# Fitting a minibinder to a transposase surface, swap by swap

The target, a transposase family protein from Pseudomonadota, presents a largely greasy site: leucines, phenylalanines and other nonpolar residues on helices and loops, with a few polar groups among them. Covering such a surface releases water, but the side chains must fit closely, and any polar group they bury needs a partner.

Target sequence: MTAKVFEAALGIGAPWSVGAVEFDEATEVLTVPVDFKPGTRFKVSGQEELHPVHDTVVKTYRHLNFFQHECYLKVRTPRVKLGDGSVRLVEPDFAGRLSGFTLLFEALVLMLSQQMPFAAVARIVGESAYRCMQVCNR

The starting binder, a helical protein of 68 residues: MTREEFIELGKKITDKFAGGDEEILKRVLKKIDSYTDEEIEALGKAYEMLVEIYGEEPTEAFYLMLLQ

Backbone model:
Amino acid sequence: MTAKVFEAALGIGAPWSVGAVEFDEATEVLTVPVDFKPGTRFKVSGQEELHPVHDTVVKTYRHLNFFQHECYLKVRTPRVKLGDGSVRLVEPDFAGRLSGFTLLFEALVLMLSQQMPFAAVARIVGESAYRCMQVCNR
Amino acid sequence: MTREEFIELGKKITDKFAGGDEEILKRVLKKIDSYTDEEIEALGKAYEMLVEIYGEEPTEAFYLMLLQ
């Protein structure tokens, strides 16, 4: 349920999926695990040959604030072994789109601030008035 | 966008991204009810502008998160 919303919002699709979203009550931080379907074969940029997964590295992306919470994507990122023996990291195709949600949030804050006081903007977007003011002072 | 139109948007995006889940829909409708008519108008105008800039699906998903 919550995973599908994160997938749509972040442009994450097959072979990638969002796992169980974790909330740490002590820090109020959301962790969004992202994984790929077992058995998926990947290609590196500029090549057409598909390779099986050699191993994986978890990459953490910090670009997201989901309203009142800091959010980190932890992406289990594959590496593939090429014909020359070199091992290359395969960047997920959605990685370039992860900043888009921050842009949506900031644009909404700017639009609402033209219509209402920052206290109202903060209430609607679930963020501090300070954070909303920082967006508008850029 | 009228309040009635915004409510229909909330229902549509809940159906689309959450399978019409009743608990999610209750939260969405409760959140919409908490907004003044002026706030609804601003949110609806912003929605339409964001759709033009960023596309419908990203904006829909963003609003479903916003309204919970």

All structures and binding effects here are computed, not measured, and may be mistaken. Each design is compared with the template, the best binder up to that point. Swaps are always in the binder, and the residues they touch belong to the target.

## Arginine in place of Leu64, phenylalanine in place of Leu66

Both leucines sit on the binder's fourth helix. Leu64 only grazes target Val5, while Leu66 rests against Phe67, Leu108 and Val125. The design ranks far lower, and no reliable complex emerges. A rigid ring may crowd the space around position 66, or arginine may sit poorly near a greasy surface; the pairing leaves this open.

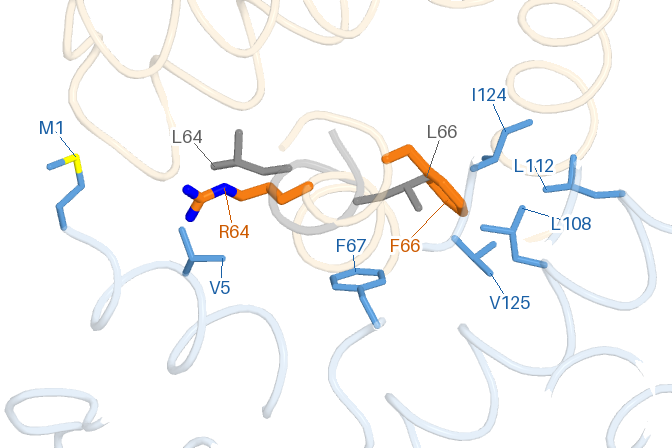
Binder Arg64 and Phe66 overlaid on the earlier pose near target Val5, Phe67, Leu108 and Val125, with old side chains gray, new ones orange and target residues blue. Throughout, dashed lines are the polar contacts of just the one model drawn; the description keeps to bonds found in a majority of the models.

## Isoleucine in place of Phe17, leucine in place of Met65

Phe17, on the first helix, touches target Ala8. Met65, on the fourth, lies among Val5, Phe6, Phe66 and Phe67. The swaps are predicted to impair binding severely, and the binder's placement becomes uncertain. Both keep their nonpolar character, so lost reach or altered shape is the likelier cause.

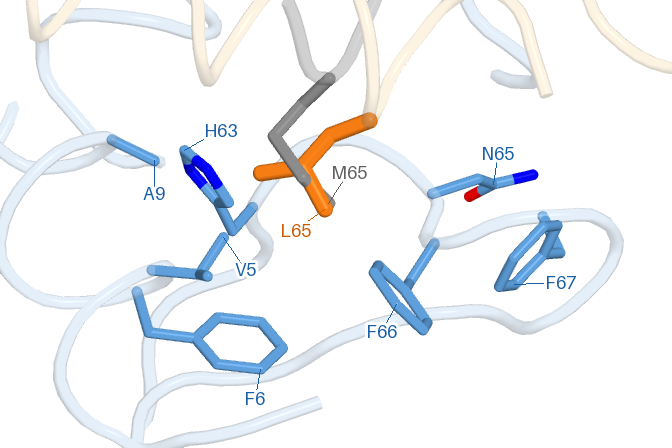
Leucine in place of binder Met65, near target Val5, Phe6, Phe66 and Phe67.

## Tryptophan in place of Glu39

Glu39, on the third helix, forms a salt bridge with target Arg123 and leans on Ile124. Tryptophan underperforms badly in silico, with no dependable binding geometry. It cannot supply the negative charge, and its bulk may add to the trouble.

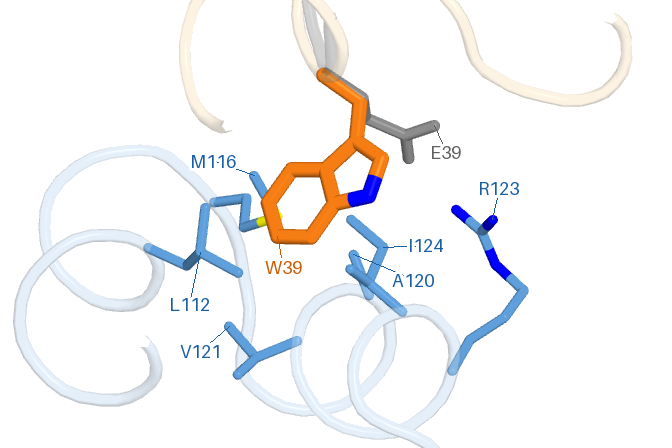
Binder Trp39 superimposed on the earlier pose, beside target Arg123 and Ile124.

## Phenylalanine in place of Tyr54, tyrosine in place of Phe62

Tyr54, on the third helix, covers target Leu103 and Leu104. Phe62, on the fourth, meets Phe67, Phe101, Leu104, Phe105 and Leu108. Together the swaps are predicted to improve binding, and this design becomes the template.

Binder Phe54 keeps both leucines and adds Ala107, while Tyr62 retains Phe101, Leu104 and Phe105. Shedding a hydroxyl plausibly suits the nonpolar patch under position 54, but either swap could be responsible.

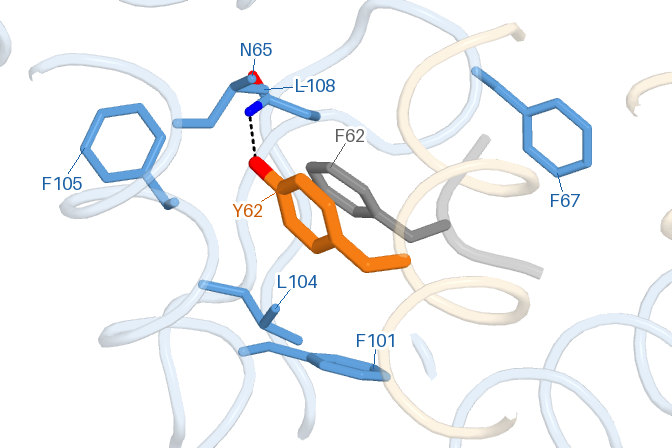
Tyrosine in place of binder Phe62, with target Phe101, Leu104, Phe105 and Leu108.

## Lysine in place of Met49, phenylalanine in place of Met65

Met49, on the third helix, lies against target Met111. In this template, Met65 touches Ala9, Leu10, His63, Phe66 and Phe101. The design ranks lower.

Binder Lys49 still reaches Met111, and Phe65 settles among Val5, Phe6, Ala9, His63, Leu64 and Phe66. The ring looks well accommodated, so the cost may come from a charge placed beside a nonpolar partner, though neither swap is tested alone.

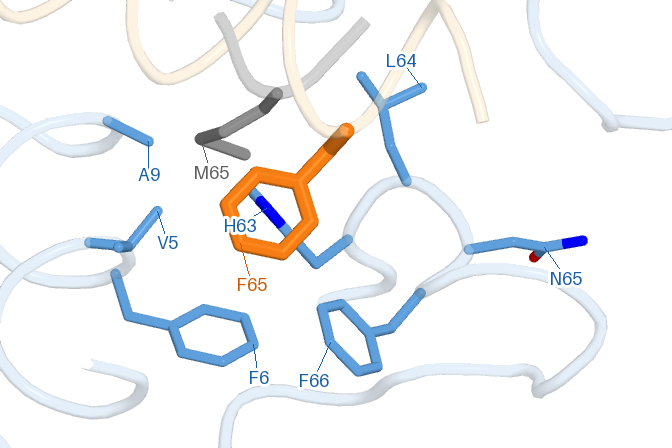
Phenylalanine in place of binder Met65, among target Val5, Phe6, Ala9, His63, Leu64 and Phe66.

## Phenylalanine in place of Tyr62, glutamate in place of Met65

Tyr62 contacts target Phe101, Leu104 and Phe105, and Met65 occupies the pocket by Ala9, His63 and Phe66. This combination is expected to hurt binding.

The restored Phe62 keeps the tyrosine's partners and adds Leu64 and Leu108, but Glu65 holds only His63. A carboxylate is costly to bury and leaves greasy walls uncovered, making it the likelier liability, although the missing hydroxyl may also matter.

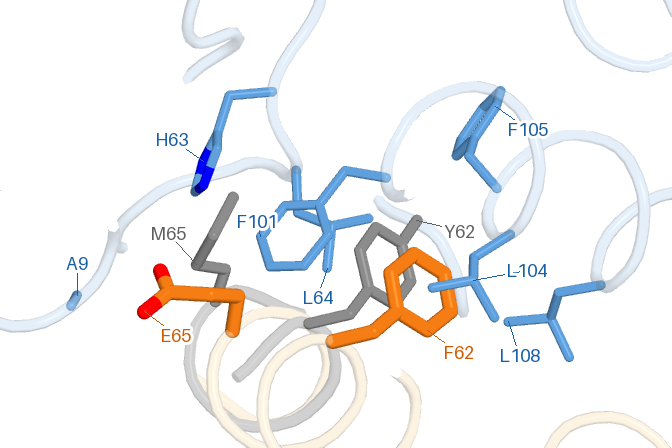
Binder Glu65 and Phe62, with target His63, Leu64, Phe101, Leu104, Phe105 and Leu108.

## Threonine in place of Ile24, aspartate in place of Glu39

Ile24, on the second helix, touches target Val5, while Glu39 pairs with Arg123 and contacts Ile124. The design underperforms the template in silico.

Binder Asp39 preserves both interactions, whereas Thr24 has no lasting partner, and binder Tyr35 slips off target Ile124. Keeping the salt bridge is thus not enough; lost nonpolar contact or the shorter acid could explain the drop.

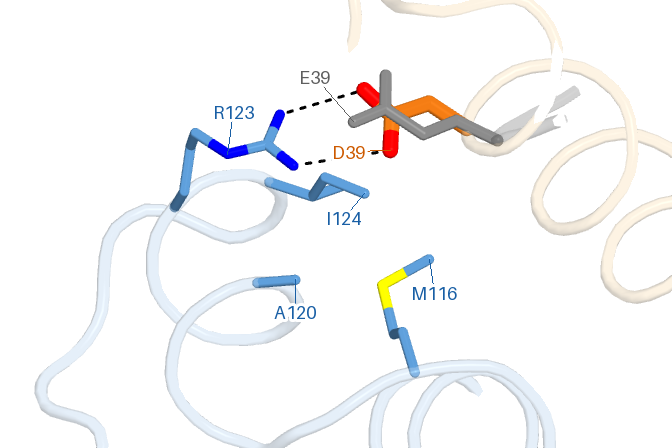
Aspartate in place of binder Glu39, next to target Arg123 and Ile124.

## Aspartate in place of Glu57

Glu57, on the fourth helix, merely brushes target Arg97. Shortening it is predicted to impair binding sharply, and the complex cannot be modelled with confidence. So faint a contact does not explain this. Aspartate is less favorable in helices than glutamate, so the damage may lie within the binder.

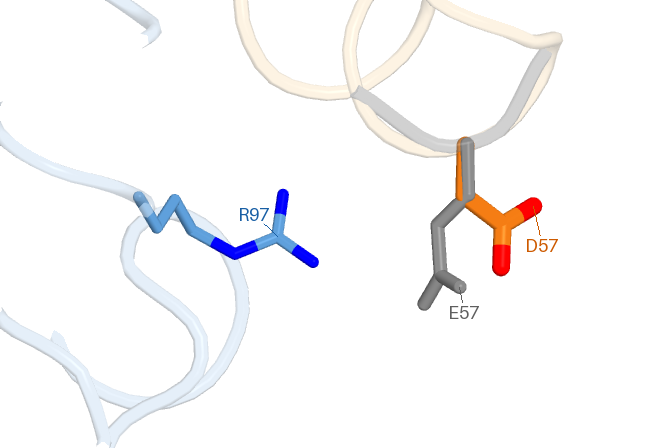
Binder Asp57 mapped onto the earlier pose, near target Arg97.

## Phenylalanine in place of Met65, isoleucine in place of Gln68

Met65 again starts beside target Ala9, Leu10, His63, Phe66 and Phe101, and Gln68, the binder's last residue, touches Phe67. The pair ranks higher and is carried forward in the template.

Binder Phe65 finds the same partners it had alongside Lys49, and Ile68 spans target Phe66 and Phe67. Both plausibly cover this aromatic loop better. The two Phe65 designs differ at positions 49 and 68, so their opposite outcomes could reflect a harmful lysine, a helpful isoleucine, or both.

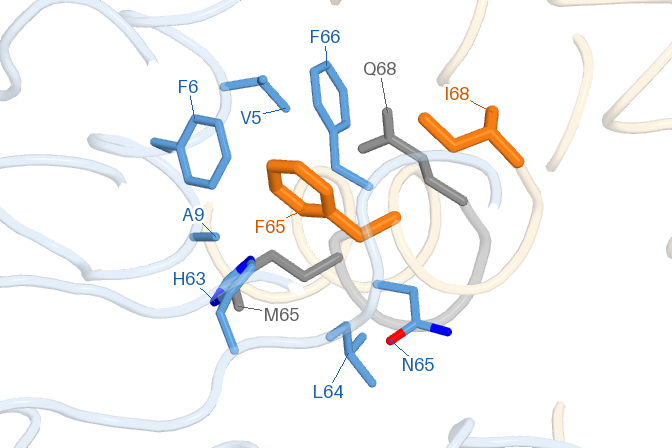
Binder Phe65 and Ile68, shown with target Val5, Phe6, His63, Leu64 and Phe66.

## Methionine in place of Glu39, alanine in place of Leu50

Glu39 supplies the bridge to target Arg123. Leu50, on the same helix, touches Leu104, Ala107, Leu108 and Met111. The swaps are expected to hurt greatly, and no trustworthy pose remains. Methionine removes the charge pairing and alanine probably leaves a hollow in the interface; either might suffice.

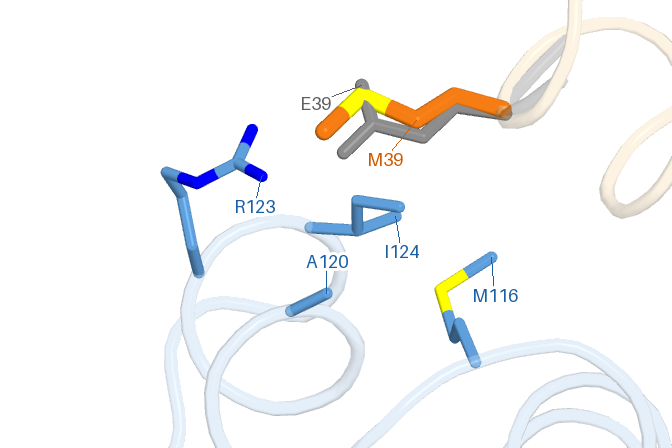
Binder Met39 laid over the earlier pose, by target Arg123 and Ile124.

## Isoleucine in place of Pro58

Pro58, early in the fourth helix, makes glancing contact with target Ala8, Ala9 and Leu104. With isoleucine, the design ranks much lower.

The new side chain touches Gly11, while binder Phe17 and Glu57 lose Ala8 and Tyr62 loses Phe105. Proline may set the helix's starting geometry, or its compact ring may simply fit where isoleucine pushes the partners apart.

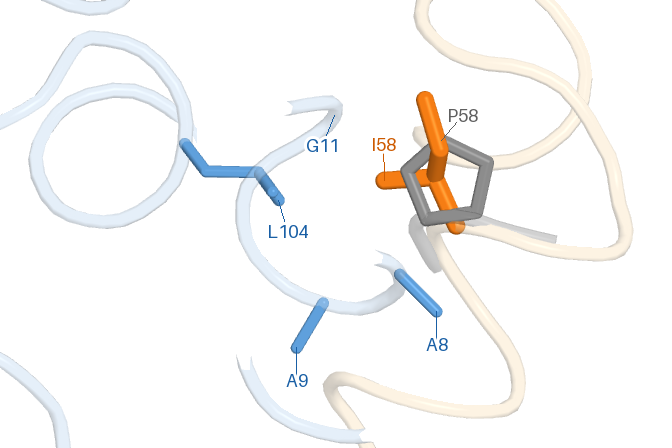
Isoleucine in place of binder Pro58, near target Ala8, Ala9, Gly11 and Leu104.

## Valine in place of Thr59

Thr59, on the fourth helix, has no persistent contact with the target. The valine design outperforms the template in silico and replaces it.

Val59 has no target partner either, so contacts offer no explanation. Exchanging a hydroxyl for a methyl group may improve the binder's internal packing.

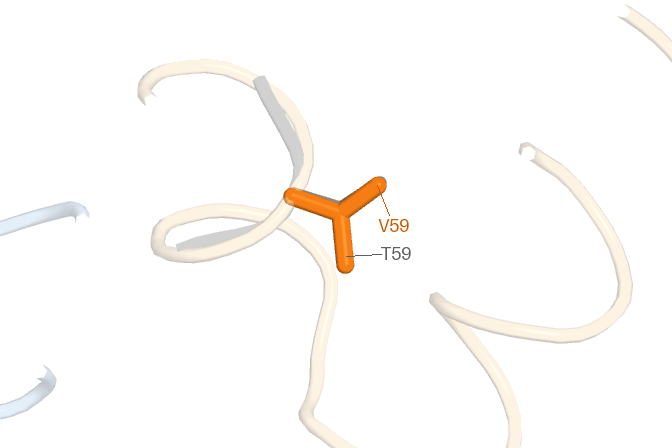
Valine in place of binder Thr59, with no target residue close enough to draw.

## Valine in place of both Phe17 and Ala61

Phe17 touches target Val5 and Ala8, and Ala61, on the fourth helix, sits against Ala8 and Ala9. Predicted binding is strongly impaired.

Both valines contact Ala9, and Val61 also reaches Phe101, but neither holds Ala8. A shorter side chain at 17 and a bulkier one at 61 may shift the binder along this target helix. Both designs lacking Phe17 fare badly, though each carries another swap.

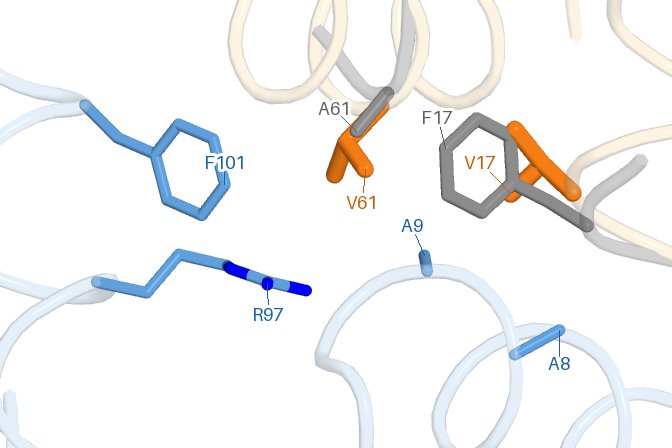
Binder Val17 and Val61 near target Ala8, Ala9 and Phe101, with the old binder overlaid on the new pose.

## Aspartate in place of Tyr35

Tyr35, in a binder loop, rests on target Ile124. This design ranks far below the template.

Asp35 gains a salt bridge to Arg123 but gives up Ile124. An exposed ion pair competes with water and probably cannot repay the loss of the ring's packing, especially with binder Glu39 already serving that arginine.

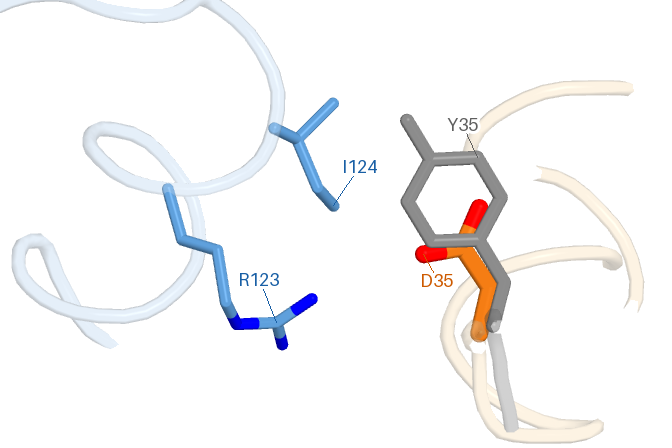
Aspartate in place of binder Tyr35, beside target Arg123 and Ile124.

## Glutamine in place of Phe65

Phe65 nestles among target Val5, Phe6, Ala9, His63, Leu64 and Phe66. Glutamine is expected to hurt binding.

It hydrogen-bonds to His63 and keeps Phe6 and Phe66, but loses the other partners. This lone swap suggests that filling the pocket is worth more than a polar bond, consistent with the Glu65 design.

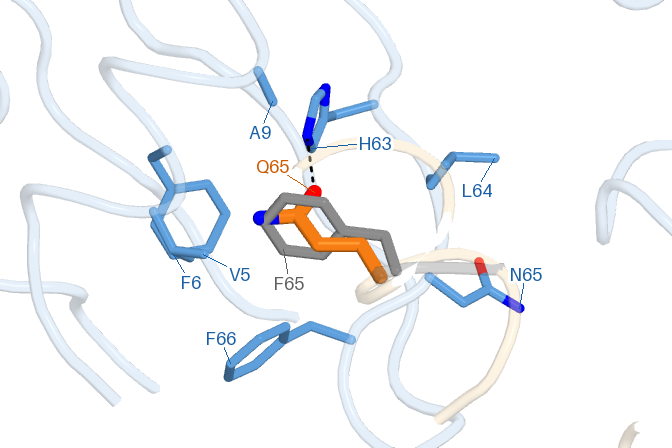
Glutamine in place of binder Phe65, with target Phe6, His63 and Phe66.

## Leucine in place of Lys45, methionine in place of Phe54

Lys45, on the third helix, skims target Gln115, and Phe54 covers Leu103, Leu104 and Ala107. The design underperforms by a wide margin in silico.

Binder Leu45 makes no closer contact, Met54 loses Ala107, and Tyr35 leaves target Ile124. A flexible chain may cover the patch less well than a ring, and leucine may expose grease to water, but their shares cannot be separated.

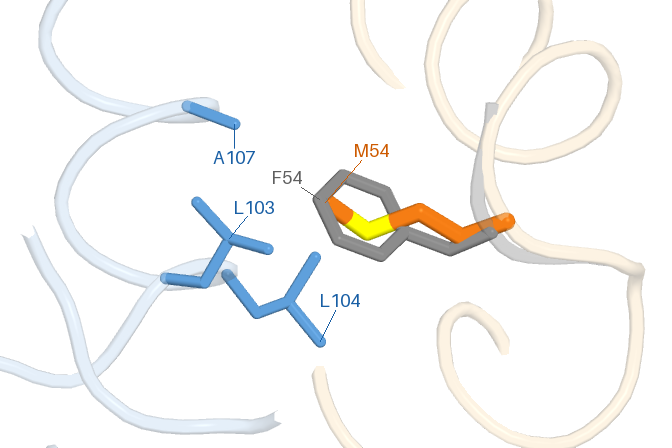
Methionine in place of binder Phe54, by target Leu103, Leu104 and Ala107.

## What this target wants from a binder

The best design overall is the Val59 template, which also carries Phe54, Tyr62, Phe65 and Ile68. It ranks far higher than the starting binder, with a confidently predicted interface.

Final sequence: MTREEFIELGKKITDKFAGGDEEILKRVLKKIDSYTDEEIEALGKAYEMLVEIFGEEPVEAYYLFLLI

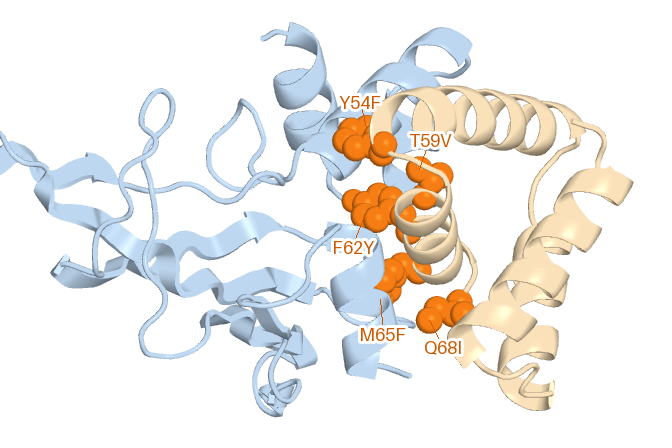
The final complex, with the target pale blue, the binder pale orange and side chains that differ from the start as orange spheres.

The predictions favor close nonpolar packing from the binder's third and fourth helices. Binder Leu50 and Phe54 cover the target helix from Leu103 to Met111, and Leu66 meets Leu108, Ile124 and Val125. Binder Tyr62 packs there too, and in the final model it hydrogen-bonds to the backbone of target Phe105. Position 65 suits an aromatic ring between target Phe6 and Phe66, with nonpolar Ile68 beside target Phe66 and Phe67.

Around that core, the models favor keeping binder Phe17 and a small Ala61 against target Ala8, Tyr35 on Ile124, and an acid at 39 facing Arg123. They also prefer Glu57, Pro58 and Val59, despite little direct contact.

They disfavor polar side chains at binder position 65, loss of the charge at 39, and trading a well-seated ring for a salt bridge or hydrogen bond. Preferences seen only in paired swaps remain the least certain.